Mutations in a minibinder against an ESAT-6-like protein

The target is an ESAT-6-like protein from Bacillaceae.

Target sequence: MAQIRMTPEELRTEANETRTDASSYQDLLQRGDARIDKLGSTWEGEAFQGFAAQWQDKRKHVEELIQLYEELSAQTDDIANVVETTDQEIRSRIGY

Starting binder: MPELTPEQRALARASVRNLKRFIRTGNPESFDAAIDAAEEFVESAERDGIDADEVLVEERRRVR

The predicted pose of the binder on its target:
């Protein structure tokens, strides 16, 4: 199978899509936190405390996903920069 | 134990079942459904003088 090189532009597009996904997960956390806060203002007791604890447990996993996506996005941007810099260096050496 | 209307029983059951599904799967739609049912149940139960928290604790122990 022939390998296809991605251009810096294509790599940055992938990085932006990854950041958009991370933003969607961030919105999920914010929405869930707000719902728990609203519910807690009117509902107190053992059942609510258990409900809130389960949300807190699962939100830690979503936070890990956000961090992973942000790291992947940054790495993809770094690769795009390396490809662009390498291409510029080659052109400088051969006179383009 | 206070008698629940069929609608109140359905809301309490729906809240707990969707919470259990959220615990099992992490599906945010299940969390939203559990909260929606819980909010409606608590409001209805308080209107009828029912201890909503006690009912939901008991229902949670019953549902697997």

All structures and binding effects described here come from computation rather than measurement.

The first mutant is Phe22→Tyr/Ala34→Leu. Binder Phe22 lies against target Trp55 and Lys58, and binder Ala34 against target Phe51. Relative to the starting design, the pair is predicted to disfavor complex formation. The mutant cannot be placed reliably, so crowding by the larger side chains is only a guess. The starting design remains the incumbent, the best so far.

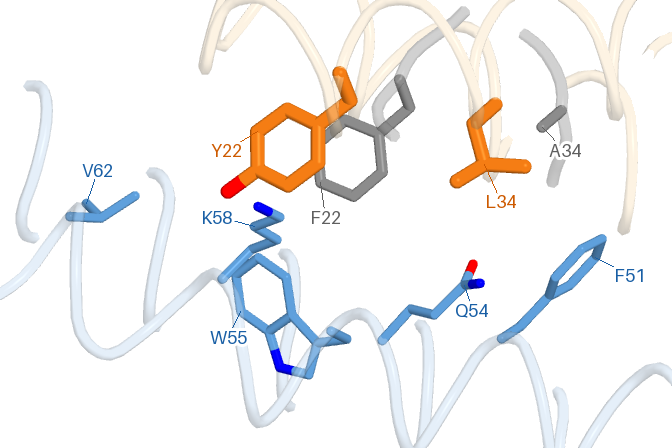
Phe22→Tyr/Ala34→Leu near target Phe51, Trp55 and Lys58, with old side chains gray, new ones orange and target residues blue. Each close-up shows one of several predicted models, with close polar atoms joined by dashes; the text counts only contacts that most of the models share.

Phe22→Tyr/Ala34→Leu/Leu56→Met repeats those mutations and also replaces a leucine resting on target Trp43. Predicted affinity falls. The binding geometry is again uncertain, and methionine does not rescue the pair.

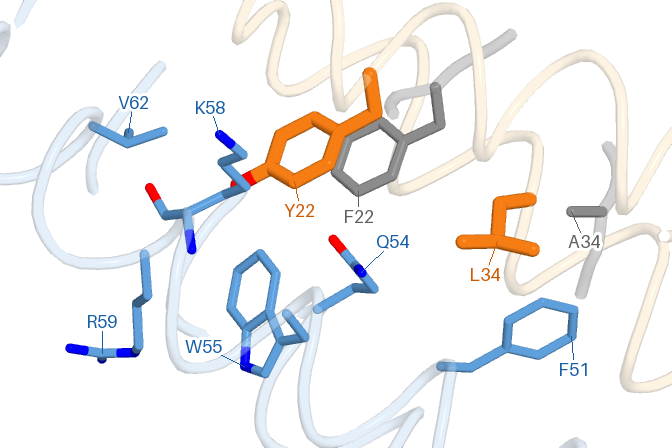
Phe22→Tyr/Ala34→Leu in the triple mutant, near target Phe51, Trp55 and Lys58.

Leu19→His/Val57→Leu changes a leucine touching target Phe51 and a valine touching target Glu46 and Ala47. The modelled interaction is stronger than the incumbent's, and both mutations are kept. His19 retains target Phe51 and adds Gln54, plausibly because its polar ring suits both aromatic and amide neighbors. Leu57 keeps the valine's partners, while binder Asp53 gains packing against target Trp43 and Glu44. Neither mutation can be credited alone.

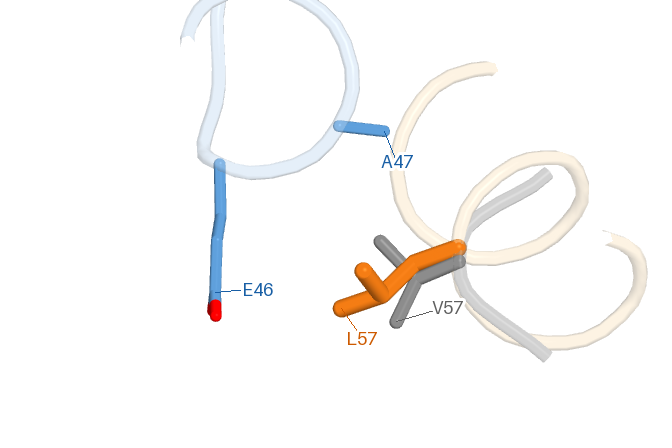
Val57→Leu beside target Glu46 and Ala47.

Glu39→Asp/Leu57→Ile alters a salt bridge partner of target Arg35 and the leucine on target Glu46 and Ala47. Predicted affinity goes down sharply, and no dependable pose emerges. The shorter acid may reach the arginine poorly, or isoleucine's branch near the backbone may fit badly.

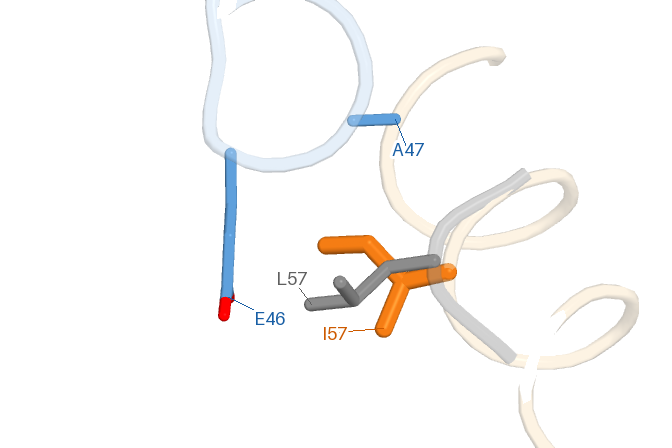
Leu57→Ile beside target Glu46 and Ala47.

Ala12→Val enlarges a residue in the binder's first helix that has no lasting target contact. The model suggests that affinity is lower than before. With the complex unresolved, contacts offer no explanation, though valine generally suits a helix less well than alanine.

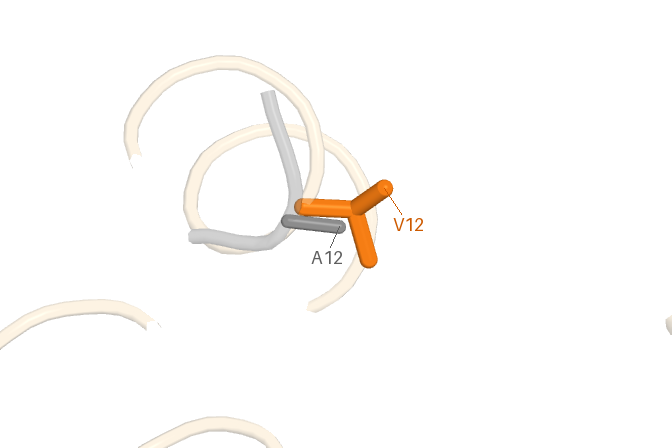
Ala12→Val, with no target residue close enough to draw.

Ile35→Val trims a side chain in the second helix that lies against target Arg35 and Phe51. The mutant is predicted to bind better and becomes the incumbent. Valine touches the same partners, so the contacts do not explain the gain.

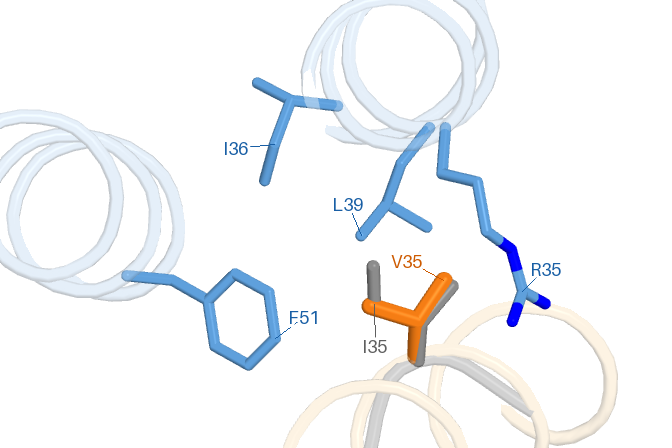
Ile35→Val among target Arg35, Ile36, Leu39 and Phe51.

Next is Ile23→Gly/Pro28→Val/Glu43→Pro. The isoleucine touches target Gln54 and hydrogen bonds through its backbone to target Lys58, the original proline grazes target Leu28, and the glutamate has no steady partner. In the model, the combination seems to favor complex formation, and it is carried forward. Gly23 keeps the backbone bond, Val28 settles against target Leu28, and Pro43 stays out of contact. Better packing at binder position 28 may contribute, but contacts also shift elsewhere along the interface.

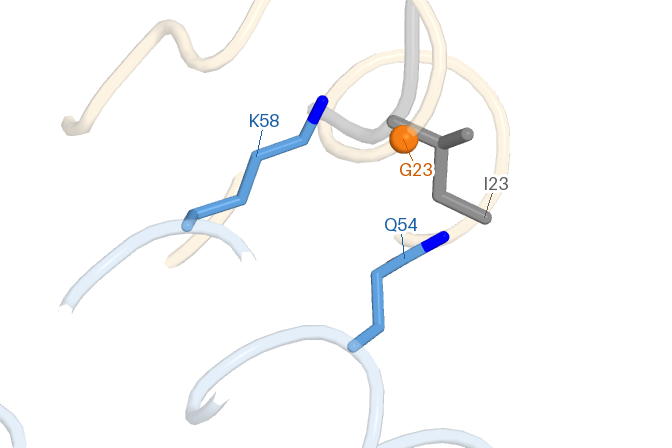
Ile23→Gly near target Gln54 and Lys58.

Leu56→Arg/Leu57→Glu puts charges in the third helix, where the first leucine meets target Trp43 and the second meets target Glu46 and Ala47. Expected affinity falls. Arg56 lies against target Trp43 and Ala47, but Glu57 only brushes that alanine. Lost nonpolar packing and repulsion from target Glu46 are plausible causes.

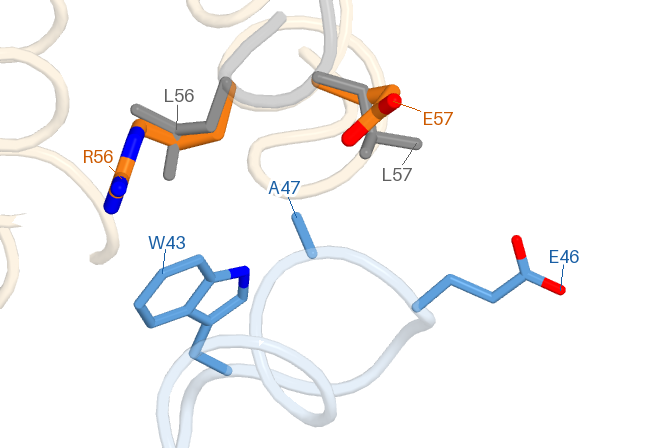
Leu56→Arg/Leu57→Glu beside target Trp43, Glu46 and Ala47.

Phe22→Asp/Gly26→Trp replaces a ring now touching target Gln54, Trp55 and Lys58, along with a loop glycine that skims the same lysine. The predicted interaction is far weaker than the incumbent's. No trustworthy arrangement is found. Aspartate probably substitutes poorly for aromatic packing, although tryptophan could also strain the loop.

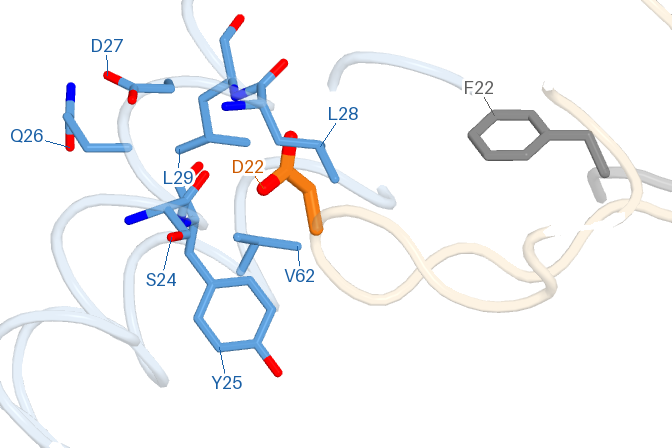
Phe22→Asp, with the mutant laid onto the incumbent's pose and target Ser24 through Leu29 and Val62 drawn.

Leu56→Val/Arg60→Met changes the leucine on target Trp43 and an arginine, a helical turn away, with no regular target contact. Predicted affinity goes up, and both mutations are kept. Val56 touches target Trp43 and Ala47, and Met60 reaches target Ala47 and Phe51, suggesting that the pair covers this nonpolar patch well. Meanwhile binder His19 gains a backbone hydrogen bond to target Gln54, and binder Phe31, Ala34 and Val35 lose packing against target Phe51.

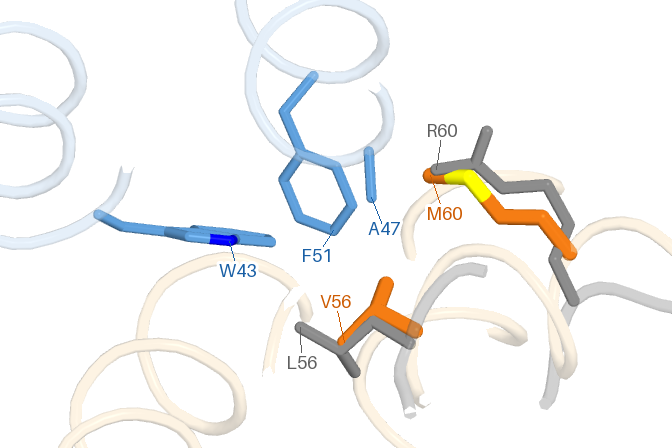
Leu56→Val/Arg60→Met beside target Trp43, Ala47 and Phe51.

Ala38→Thr/Glu39→Thr replaces an alanine against target Leu39 and Trp43 and the glutamate paired with target Arg35. The model suggests that affinity is much lower than before. Thr38 keeps the alanine's partners, but Thr39 loses the salt bridge and only grazes target Leu39. Binder Asp53 loses hydrogen bonds to target Trp43 and the Phe48 backbone, and binder His19 loses its backbone bond. The missing charge, the added bulk at position 38, or both may unsettle the wider interface.

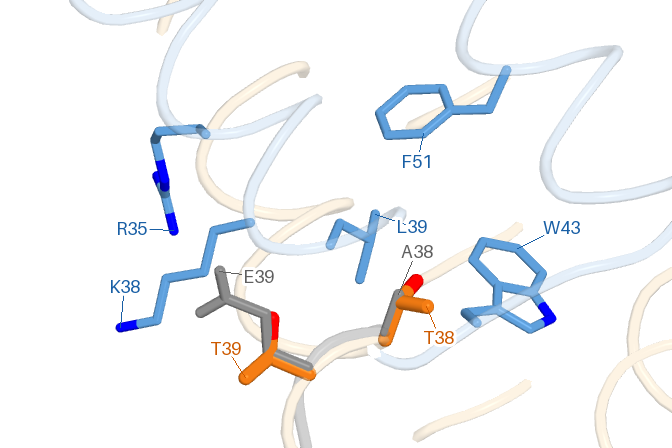
Ala38→Thr/Glu39→Thr near target Arg35, Leu39 and Trp43.

Val35→Ile/Val42→Ile enlarges valines touching target Arg35 and Trp43, respectively. The mutant is predicted to bind much like the incumbent and is not adopted. Ile35 adds target Leu39 and Phe51, while Ile42 keeps the tryptophan. Extra contact need not help, and the earlier preference for valine at binder position 35 may depend on its surroundings.

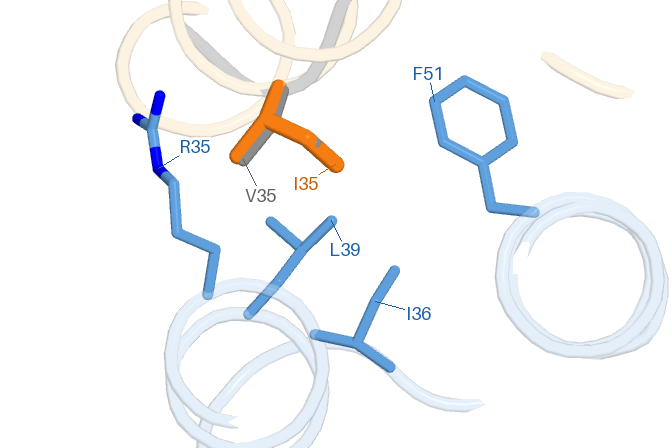
Val35→Ile among target Arg35, Ile36, Leu39 and Phe51.

Ser30→Tyr changes a second-helix residue with no persistent target contact. It seems to leave modelled complex formation about the same, and the incumbent stays. Tyrosine finds no steady partner either, which probably accounts for the result.

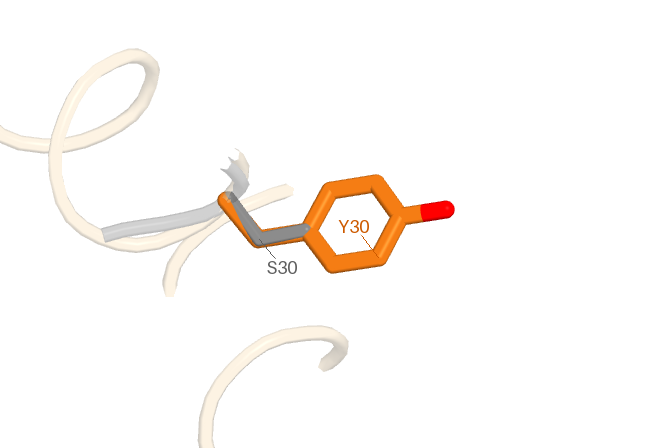
Ser30→Tyr, with no target residue close enough to draw.

In Asn27→Asp/Ala37→Gly/Glu46→Gln, the loop asparagine and helical alanine lack stable target contacts, while the glutamate lightly touches target Thr42. Predicted affinity roughly holds, and the mutations are not kept. Gln46 hydrogen bonds to that threonine's backbone, a contact that may be worth little or be offset by the other changes.

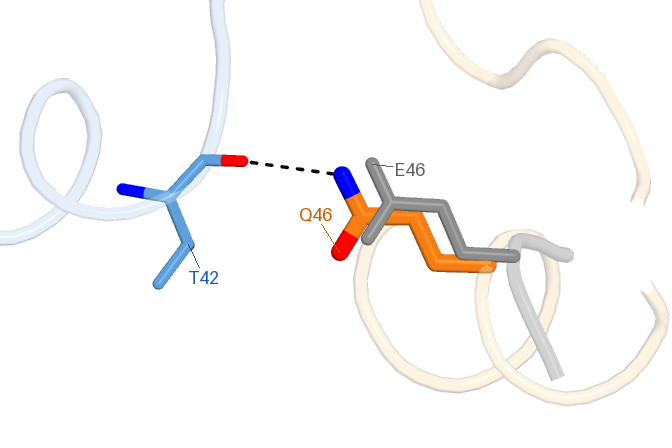
Binder Glu46→Gln beside target Thr42.

His19→Trp/Phe22→Lys alters the first helix. The histidine touches target Phe51 and hydrogen bonds to Gln54, and the phenylalanine lies across target Gln54, Trp55 and Lys58. The computed interaction is far weaker than the incumbent's. Trp19 adds target Gly50 but keeps only the backbone bond to Gln54. Lys22 scarcely reaches that glutamine, and binder Gly23 loses its bond to target Lys58. Removal of the phenyl ring is again a likely cause, though not an isolated one.

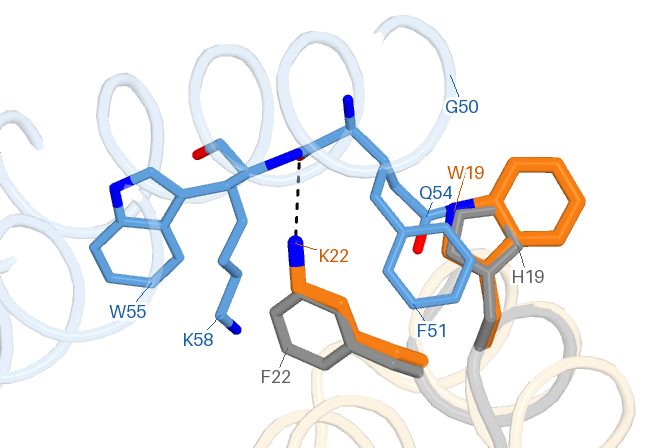
His19→Trp/Phe22→Lys near target Gly50, Phe51, Gln54, Trp55 and Lys58.

Phe31→Leu/Ala34→Asn/Leu57→Tyr replaces a ring set among target Gly32, Arg35, Ile36 and Trp55, an alanine grazing target Phe51, and the leucine on target Glu46 and Ala47. The mutant is predicted to bind worse than the incumbent. Leu31 retains only target Trp55, and Tyr57 only target Glu46. Binder Asn34 and Val56 now meet target Phe51, while binder Met60 leaves it. Leucine may underfill the ring's space, but any of the mutations could contribute.

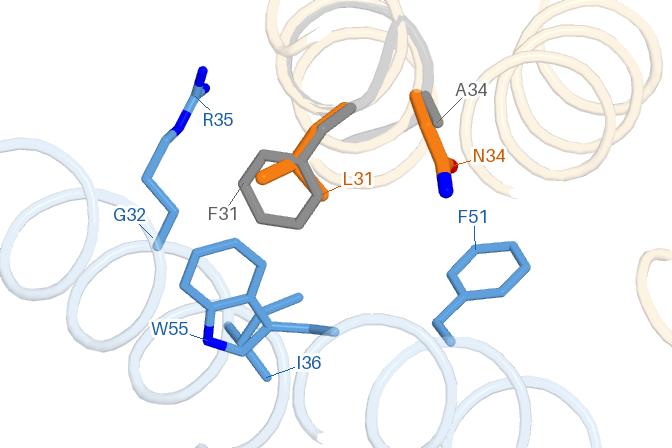
Phe31→Leu/Ala34→Asn among target Gly32, Arg35, Ile36, Phe51 and Trp55.

The best design overall carries Leu19→His/Ile23→Gly/Pro28→Val/Ile35→Val/Glu43→Pro/Leu56→Val/Val57→Leu/Arg60→Met. It is predicted to bind far better than the starting design, and its interface is modelled with confidence.

Final binder: MPELTPEQRALARASVRNHKRFGRTGNVESFDAAVDAAEEFVPSAERDGIDADEVVLEEMRRVR

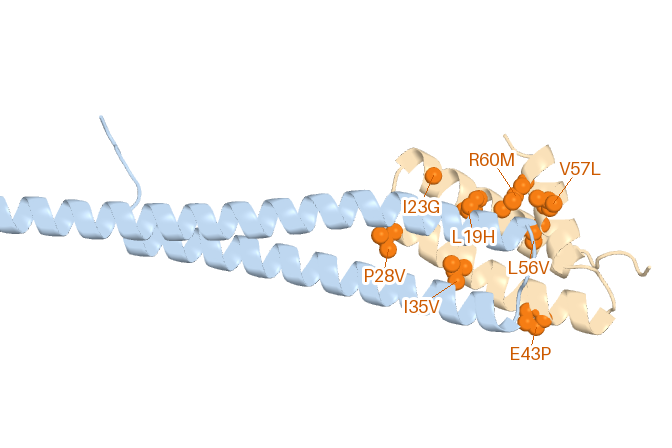
The final complex, with the target pale blue, the binder pale orange and side chains that differ from the start as orange spheres.

The predictions favor a binder that covers the target's aromatic residues with well-fitted side chains. Phenylalanines at binder positions 22 and 31 meet target Trp55, and histidine at 19 combines packing against target Phe51 with hydrogen bonds to Gln54. Binder Ala38, Val42 and Val56 give compact nonpolar cover to target Trp43, while binder Leu57 and Met60 extend it over target Ala47. Valine serves at binder positions 28 and 35, and position 23 can bond through its backbone alone.

The favored designs also keep two acidic anchors: binder Asp32, Asp36 and Glu39 around target Arg35, and binder Asp53 bonded to target Trp43 and the backbone of target residues 46 to 48. Most evidence comes from combined mutations, but it argues against putting a charge at binder position 22, shrinking Phe31, enlarging Ala34 or Ala38, shortening or neutralizing Glu39, or replacing Leu57 with isoleucine, glutamate or tyrosine.